The starting design was a nanobody modelled against a phasin domain-containing protein from Alphaproteobacteria. Nothing here was made or assayed, so all structures and binding effects are predictions.

Target: MIDDIENMPNGDVAVQRNLRRSFSGLRDILTRLPEDRMMEAELVAEQSKAFLETASQSRVNQTMIRSASAGLRQAAERLDDVAPRVLELCRQITDQVE

Starting nanobody, numbered sequentially along the chain: QVQLQESGGGLVQAGGSLRLSCAVSGSVFSLYTMDWYRQAPGKQRELVASLPVYGNTNYADSVKGRFTITRDNAKNTVYLQMNSLKPEDTAVYYCHAKWDELFGSPGDPDYWGQGTQVTVSS

A model of the two together, with the target as the first chain:
């Protein structure tokens, strides 16, 4: 199945490349977190999935995007004490679509 | 450093059911596509079921409607529910993890369990 990043309504080659880079960075951070923070890491991963599912819909509107973006950023904020770059990467991700 | 351990295999009569489990440790579970493969004696290893982080599950044609792959994020466990088993389902079943398309890059490693034997008798 084609990657949802490739199917996004407003995605061009530069947007797709930036998103892949940001998600790769997110992966590297989340996999290195302390074991007692893995539940928060899982929440960020799950919200990343929800964000992309929303953003790849053919009839997506700004309200849907903002809601999904808020969910992902809120998950990322839970890790600000140990990994503030998680939120930075999630903002980069959501900015590519908003 | 992902570790995969299968369990739940055994001997079962044709028409019966088994549920396989695969415990996943060592990393963030939701970053991986989880698959089940099987290898019967004298045959090549084949994909049975695939469960990506997002998107649709995929099944081999030979098991559609009989097998169901699921995951339990709270337990970091993937399951394969196998119903209406046939002698042709006899194989070693392997759990497999790879970085999901969203989070992966070319050249990333994948991970395999040691396998669990399923034997379906007539």
């Amino acid at each position: 199945m084609i990657d949802d990043i490739e199917n996004m309504p407003n995605g061009d080659v530069a947007v797709q490349r930036n998103l892949r880079r940001s998600f790769s960075g997110l992966r590297d951070i989340l996999t290195r977190l302390p074991e007692d923070r893995m539940m928060e890491a899982e929440l960020v991963a799950e919200q990343s999935k929800a964000f992309l599912e929303t953003a790849s819909q053919s009839r997506v509107n700004q309200t849907m995007i903002r809601s999904a973006s808020a969910g992902l950023r809120q998950a990322a904020e839970r890790l600000d004490d140990v990994a503030p770059r998680v939120l930075e990467l999630c903002r980069q991700i959501t900015d590519q679509v908003e | 450093q992902v570790q995969l351990q299968e369990s739940g295999g055994g001997l079962v009569q044709a028409g019966g059911s088994l549920r396989l489990s695969c415990a996943v440790s060592g990393s963030v579970f939701s970053l991986y596509t989880m698959d089940w493969y099987r290898q019967a004696p004298g045959k090549q290893r084949e994909l049975v079921a695939s469960l990506p982080v997002y998107g649709n599950t995929n099944y081999a044609d030979s098991v559609k409607g009989r097998f169901t792959i699921t995951r339990d994020n709270a337990k970091n466990t993937v399951y394969l529910q196998m119903n209406s088993l046939k002698p042709e389902d006899t194989a070693v079943y392997y759990c497999h993890a790879k970085w999901d398309e969203l989070f992966g890059s070319p050249g990333d490693p994948d991970y395999w369990g040691q396998g669990t034997q399923v034997t379906v008798s007539s």

The nanobody sat on a largely helical surface. In CDR1, Val28 rested against target Leu30, Met38, Ala41 and Glu42, while Phe29 and Ser30 hydrogen-bonded to that glutamate. CDR2 lay over target Lys49. In CDR3, Trp99, Leu102 and Phe103 together covered target Phe23, Arg27, Thr31 and Leu52, and Asp108 formed a salt bridge with the arginine.

## Step 1: CDR1 position 29

Phe29→Ile was expected to reduce affinity sharply. Phe29 had bonded to target Glu42 through its backbone, which isoleucine shares, yet the variant could not be placed reliably. The ring may have supported the loop's shape.

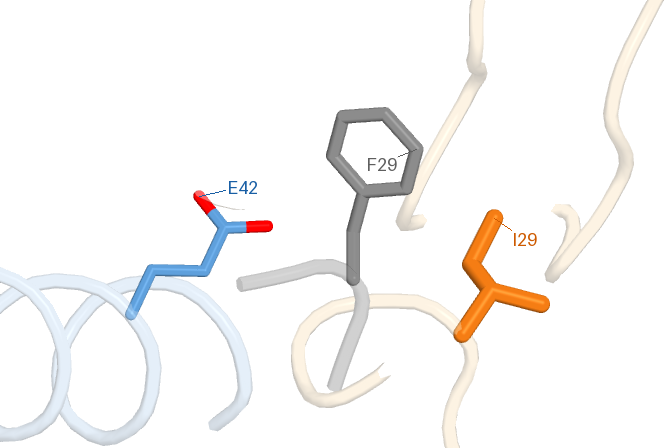
Phe29→Ile beside target Glu42, with the old side chain gray, the new one orange and target residues blue. Dashes in these pictures mark polar contacts in a single prediction; a bond that most other predictions lack is treated as absent in the text.

## Step 2: CDR3 position 99

With Trp99→Pro, predicted affinity decreased. The indole had lain against target Arg27 and Thr31, and the variant's placement was uncertain. Proline offers less surface and constrains the backbone, either of which could have mattered.

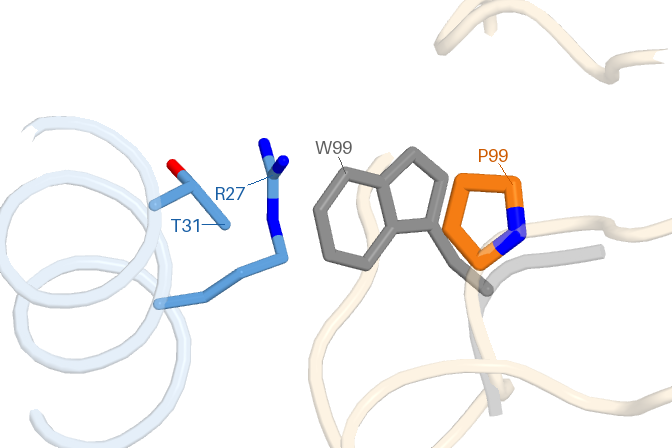
Trp99→Pro with target Arg27 and Thr31.

## Step 3: Position 29 again

Phe29→Asn was strongly disfavored by the calculation. No dependable pose remained to show the backbone bond to target Glu42. Neither an aliphatic nor a polar replacement had served, suggesting a need for the ring itself.

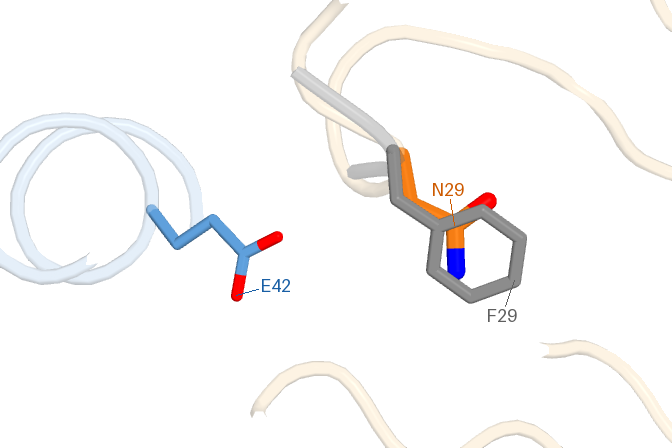
Phe29→Asn with target Glu42.

## Step 4: Position 99 again

The predicted effect of Trp99→Gln was strongly negative, and the binding mode was unresolved. A flexible amide was probably a poor substitute for nonpolar surface against target Thr31 and the aliphatic stem of Arg27.

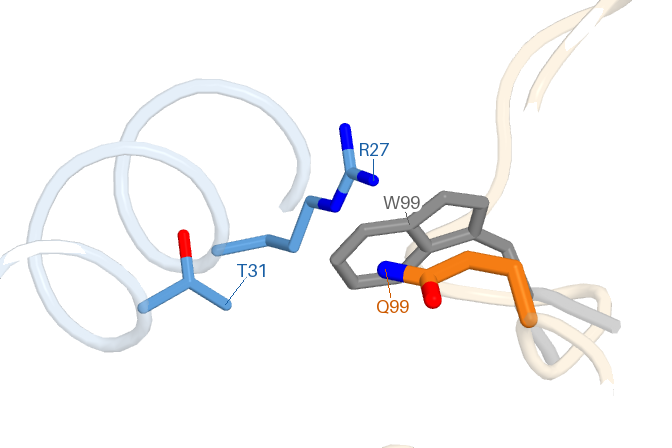
Trp99→Gln with target Arg27 and Thr31.

## Step 5: CDR1 and CDR2

Phe29→Tyr/Leu31→Tyr/Gly55→Asp lowered predicted affinity greatly. Leu31 had only grazed target Thr31 and Ala45, and Gly55 had grazed target Glu53. Added bulk near the Phe29 backbone bond or repulsion between the acids might have contributed, but no reliable pose emerged to distinguish them.

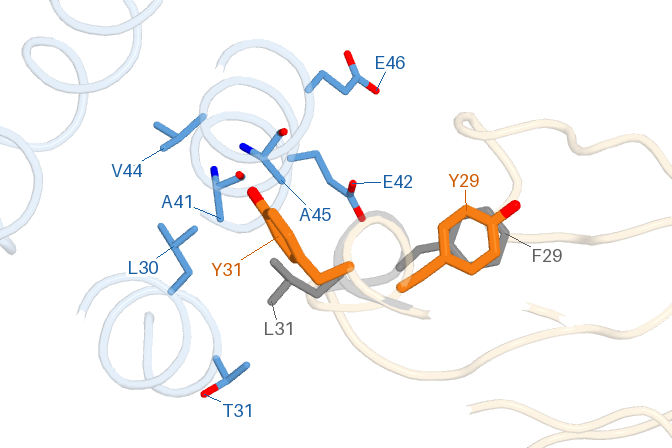
Leu31→Tyr and Phe29→Tyr laid onto the earlier pose, near target Leu30, Thr31, Glu42 and Ala45.

## Step 6: Positions 55 and 102

Gly55→Arg/Leu102→Met was expected to enhance affinity, and the variant became the working design. Met102 kept leucine's contacts with target Phe23 and Leu52 and also reached Leu19 and Arg20, plausibly through its longer, flexible chain. Arg55 made no lasting target contact.

Elsewhere, binder Phe103 gained target Ser48 and Leu52, and binder Leu31 met target Arg27, while Val53 lost its backbone bond to target Lys49. Neither substitution could be credited alone.

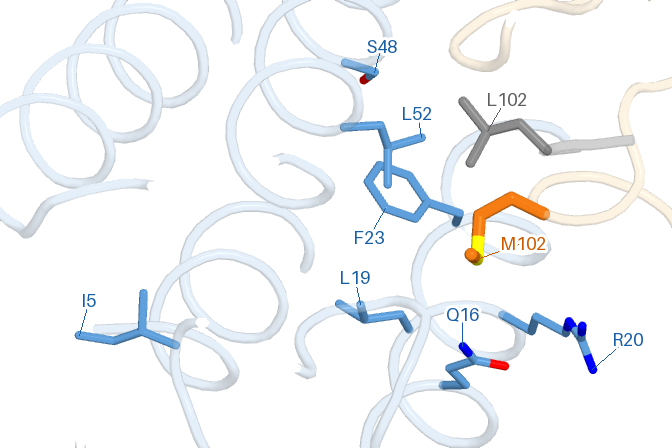
Leu102→Met among target residues including Leu19, Arg20, Phe23 and Leu52.

## Step 7: CDR1 and CDR3

For Phe29→Pro/Phe103→Ile/Asp108→Gly, the predicted effect was heavily negative. The variant, whose pose was uncertain, altered the residue bonded to target Glu42, removed the ring lying among target Phe23, Arg27, Ser48 and Leu52, and deleted the acid paired with Arg27. Any of these could have been costly.

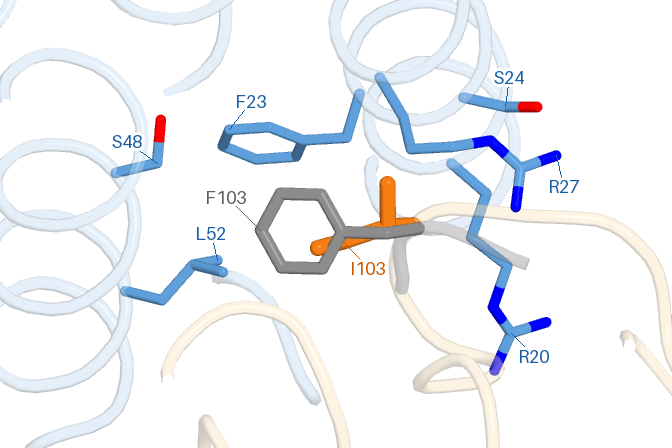
Phe103→Ile laid onto the earlier pose, near target Phe23, Arg27, Ser48 and Leu52.

## Step 8: Positions 30 and 31

Predicted affinity fell steeply with Ser30→Thr/Leu31→Gly. Ser30 had bonded to target Glu42 through both backbone and hydroxyl, and Leu31 had rested on target Arg27 and Ala45. Threonine's methyl might have crowded the site, or glycine loosened the loop, but the complex was too uncertain to tell.

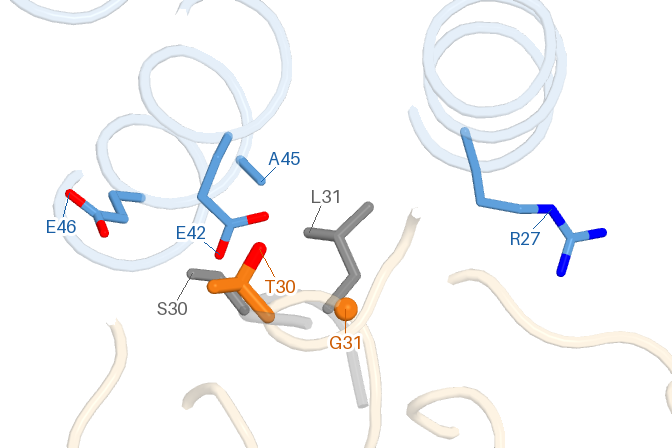
Ser30→Thr and Leu31→Gly laid onto the earlier pose, near target Arg27, Glu42, Ala45 and Glu46.

## Step 9: Positions 30 and 99

The calculation strongly disfavored Ser30→Asn/Trp99→Gln and gave no trustworthy pose. Asparagine replaced the compact hydroxyl bonded to target Glu42, and glutamine the ring against target Arg27 and Thr31. Since Gln99 had already fared badly alone, this said little about Asn30.

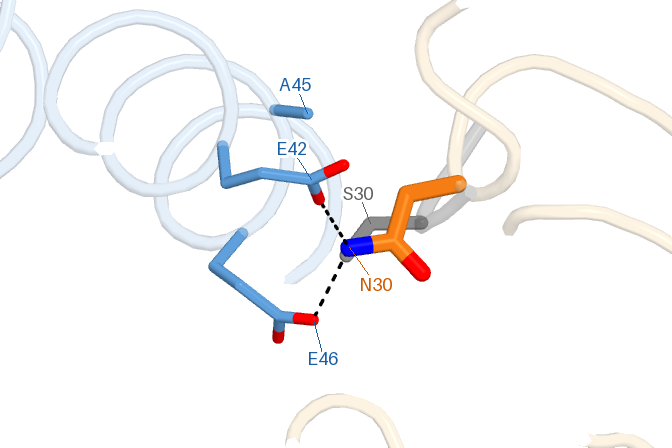
Ser30→Asn with target Glu42, Ala45 and Glu46.

## Step 10: Position 102

Met102→Ile was expected to reduce affinity. Isoleucine held target Phe23 and Leu52 and gained Ile5, but lost Leu19 and Arg20, while binder Phe103 also left target Leu52. In this setting, shorter reach apparently outweighed the contacts gained in CDR1 and CDR2.

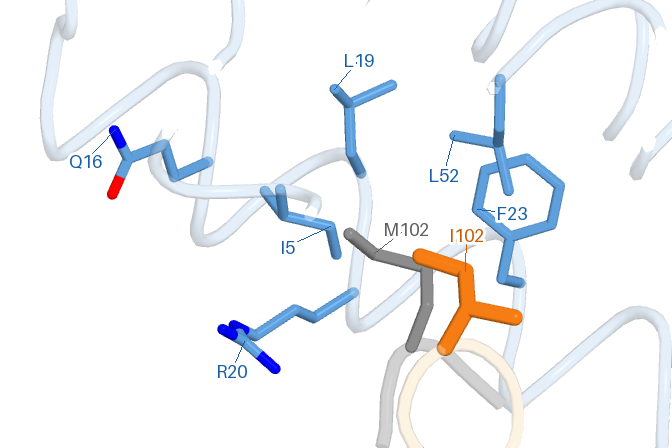
Met102→Ile among target residues including Ile5, Leu19, Arg20, Phe23 and Leu52.

## Step 11: The start of CDR3

Trp99→Ile left predicted affinity essentially unchanged and was not carried forward. Isoleucine kept target Arg27 but lost Thr31, and binder Val53 regained its backbone bond to target Lys49. Taken with proline and glutamine, this suggested that position 99 needed hydrophobic bulk on an unconstrained backbone, though not necessarily a ring.

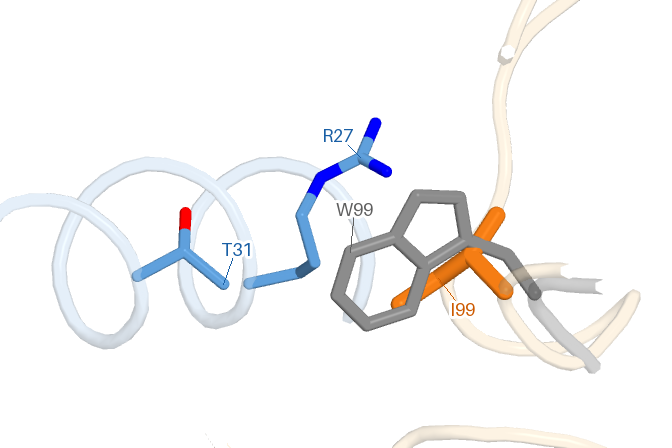
Trp99→Ile with target Arg27 and Thr31.

## Step 12: Position 104

Gly104→Ser increased predicted affinity and entered the working design. Like glycine, serine only brushed target Ser24 and Arg27. However, binder Phe103 gained a backbone hydrogen bond to target Arg27, while binder Ser105 lost its bond to target Ser24. The benefit was probably indirect, with serine restricting the loop's flexibility.

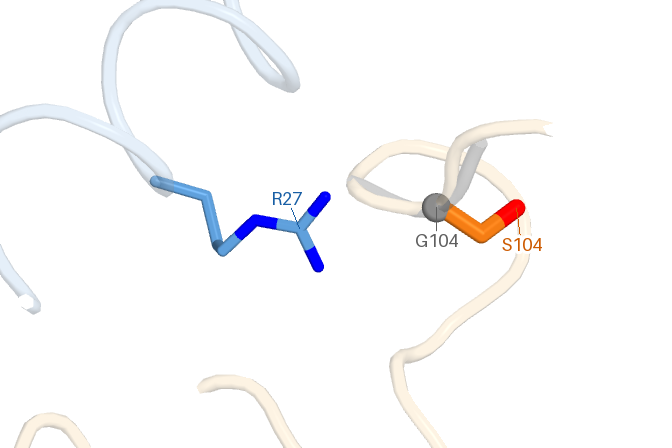
Gly104→Ser beside target Arg27.

## Step 13: Positions 29, 31 and 103

Phe29→Ser/Leu31→Ile/Phe103→Tyr was expected to reduce affinity severely, and the variant could not be positioned with confidence. Losing the Phe29 ring might have sufficed. The other changes altered branching against target Arg27 and Ala45 and added a hydroxyl near target Phe23 and Leu52, with unknown individual effects.

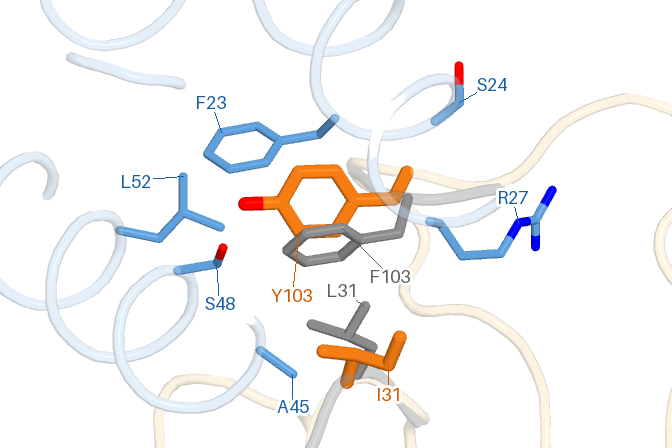
Phe103→Tyr and Leu31→Ile laid onto the earlier pose, near target Phe23, Arg27, Ala45 and Leu52.

## Step 14: CDR2 position 53

The predicted effect of Val53→Glu was negative. Valine had leaned on target Lys49, but glutamate formed no salt bridge or other persistent contact, although binder Ser30 gained a backbone bond to the lysine. Nonpolar contact with the lysine's stem seemed more useful here than an opposite charge.

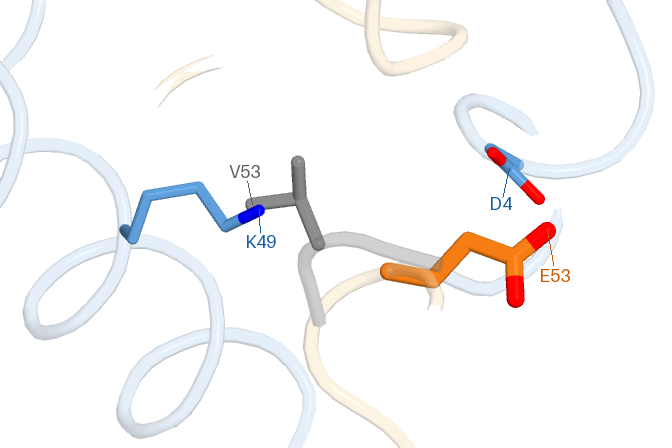
Val53→Glu with target Asp4 and Lys49.

## Step 15: Positions 28, 99 and 102

Val28→Thr/Trp99→Pro/Met102→Leu was strongly disfavored by the calculation, with no dependable pose. Threonine brought polarity to a site against target Leu30, Ala41 and Ala45, Pro99 had already been unfavorable alone, and leucine shortened the chain reaching target Leu19 and Arg20. Their shares could not be separated.

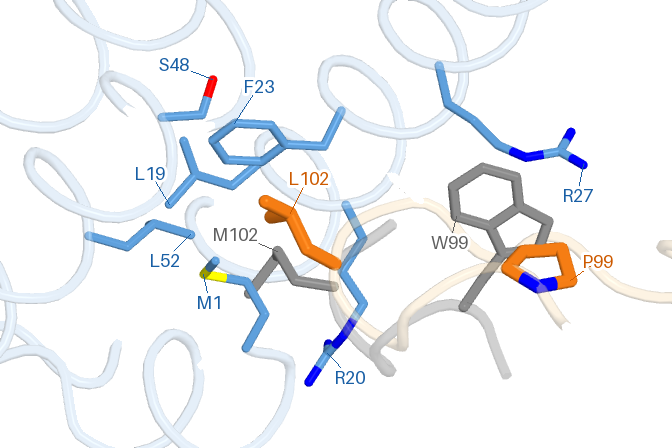
Met102→Leu and Trp99→Pro near target Leu19, Arg20, Phe23, Arg27 and Leu52.

## Step 16: All three loops

With Ser27→Asn/Tyr54→Ile/Asp108→Gly, predicted affinity decreased greatly. Asn27 kept target Met38 and added a hydrogen bond to the backbone of target Thr31. Ile54 retained target Leu52 and Glu53 but lost Ser56, and Gly108 gave up the salt bridge to target Arg27. That bridge was the likeliest cost, although it was never removed alone.

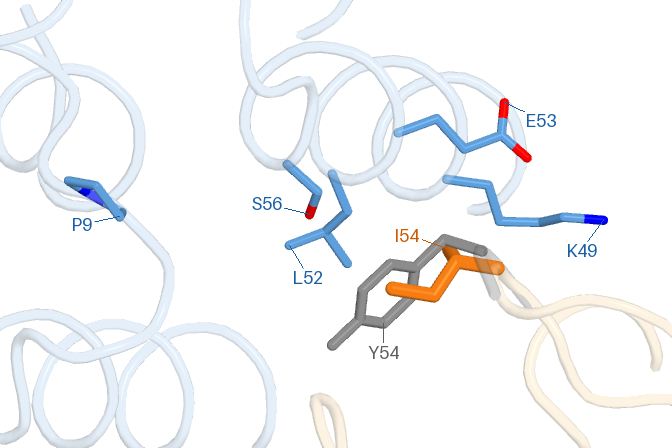
Tyr54→Ile near target Lys49, Leu52, Glu53 and Ser56.

## Step 17: Positions 34, 99 and 102

Met34→Val/Trp99→Ile/Met102→Ile was favored by the calculation and was kept. Position 34 made no sustained target contact before or after. Ile99 retained target Arg27, and Ile102 left target Leu19, Arg20 and Phe23 to lie against Lys49 and Leu52. Binder Val28 gained target Met38 and Glu42 and Ser30 bonded to target Lys49, while binder Glu101 lost a salt bridge to target Arg20.

Separately, Ile99 had been neutral and Ile102 unfavorable. Val34, the pairing of the isoleucines or the Ser104 background may have made the difference; the contacts did not settle which.

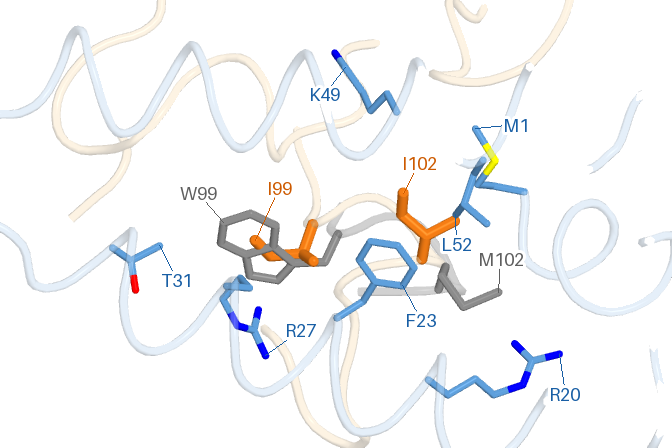
Met102→Ile and Trp99→Ile near target Phe23, Arg27, Thr31, Lys49 and Leu52.

## The resulting design

The best design overall carried Met34→Val/Gly55→Arg/Trp99→Ile/Leu102→Ile/Gly104→Ser. Its predicted affinity was far above that of the start, and its interface was modelled with confidence.

Final nanobody: QVQLQESGGGLVQAGGSLRLSCAVSGSVFSLYTVDWYRQAPGKQRELVASLPVYRNTNYADSVKGRFTITRDNAKNTVYLQMNSLKPEDTAVYYCHAKIDEIFSSPGDPDYWGQGTQVTVSS

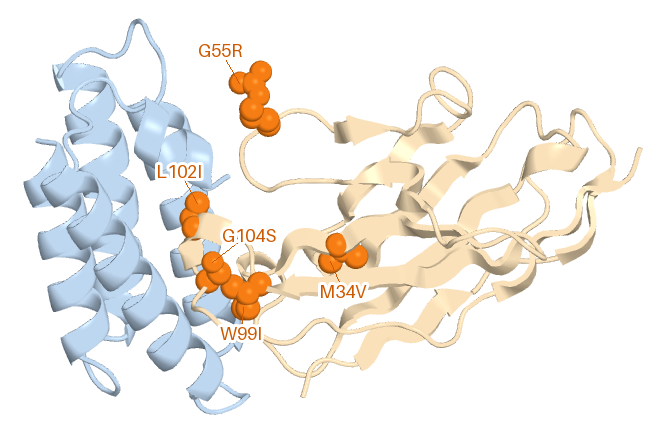
The final complex, with the target pale blue, the binder pale orange and side chains differing from the start as orange spheres.

## What this target wants

The predictions favored a CDR1 that kept Phe29, hydrogen-bonded to target Glu42 through the backbone and the small Ser30 hydroxyl, and placed nonpolar Val28 and Leu31 around target Leu30. At target Arg27, they favored tryptophan or isoleucine at binder position 99, the Phe103 ring and acidic Asp108. Serine was preferred to glycine at 104. Position 102 stayed hydrophobic against target Leu52, with the best shape depending on the other substitutions, and target Lys49 was better served by valine than glutamate at 53.

The clearest things to avoid were replacing Phe29, putting proline or glutamine at 99, and putting an acid at 53. Changes at 28, 30, 31, 103 and 108 were disfavored only in combinations, so the case for preserving them was less direct.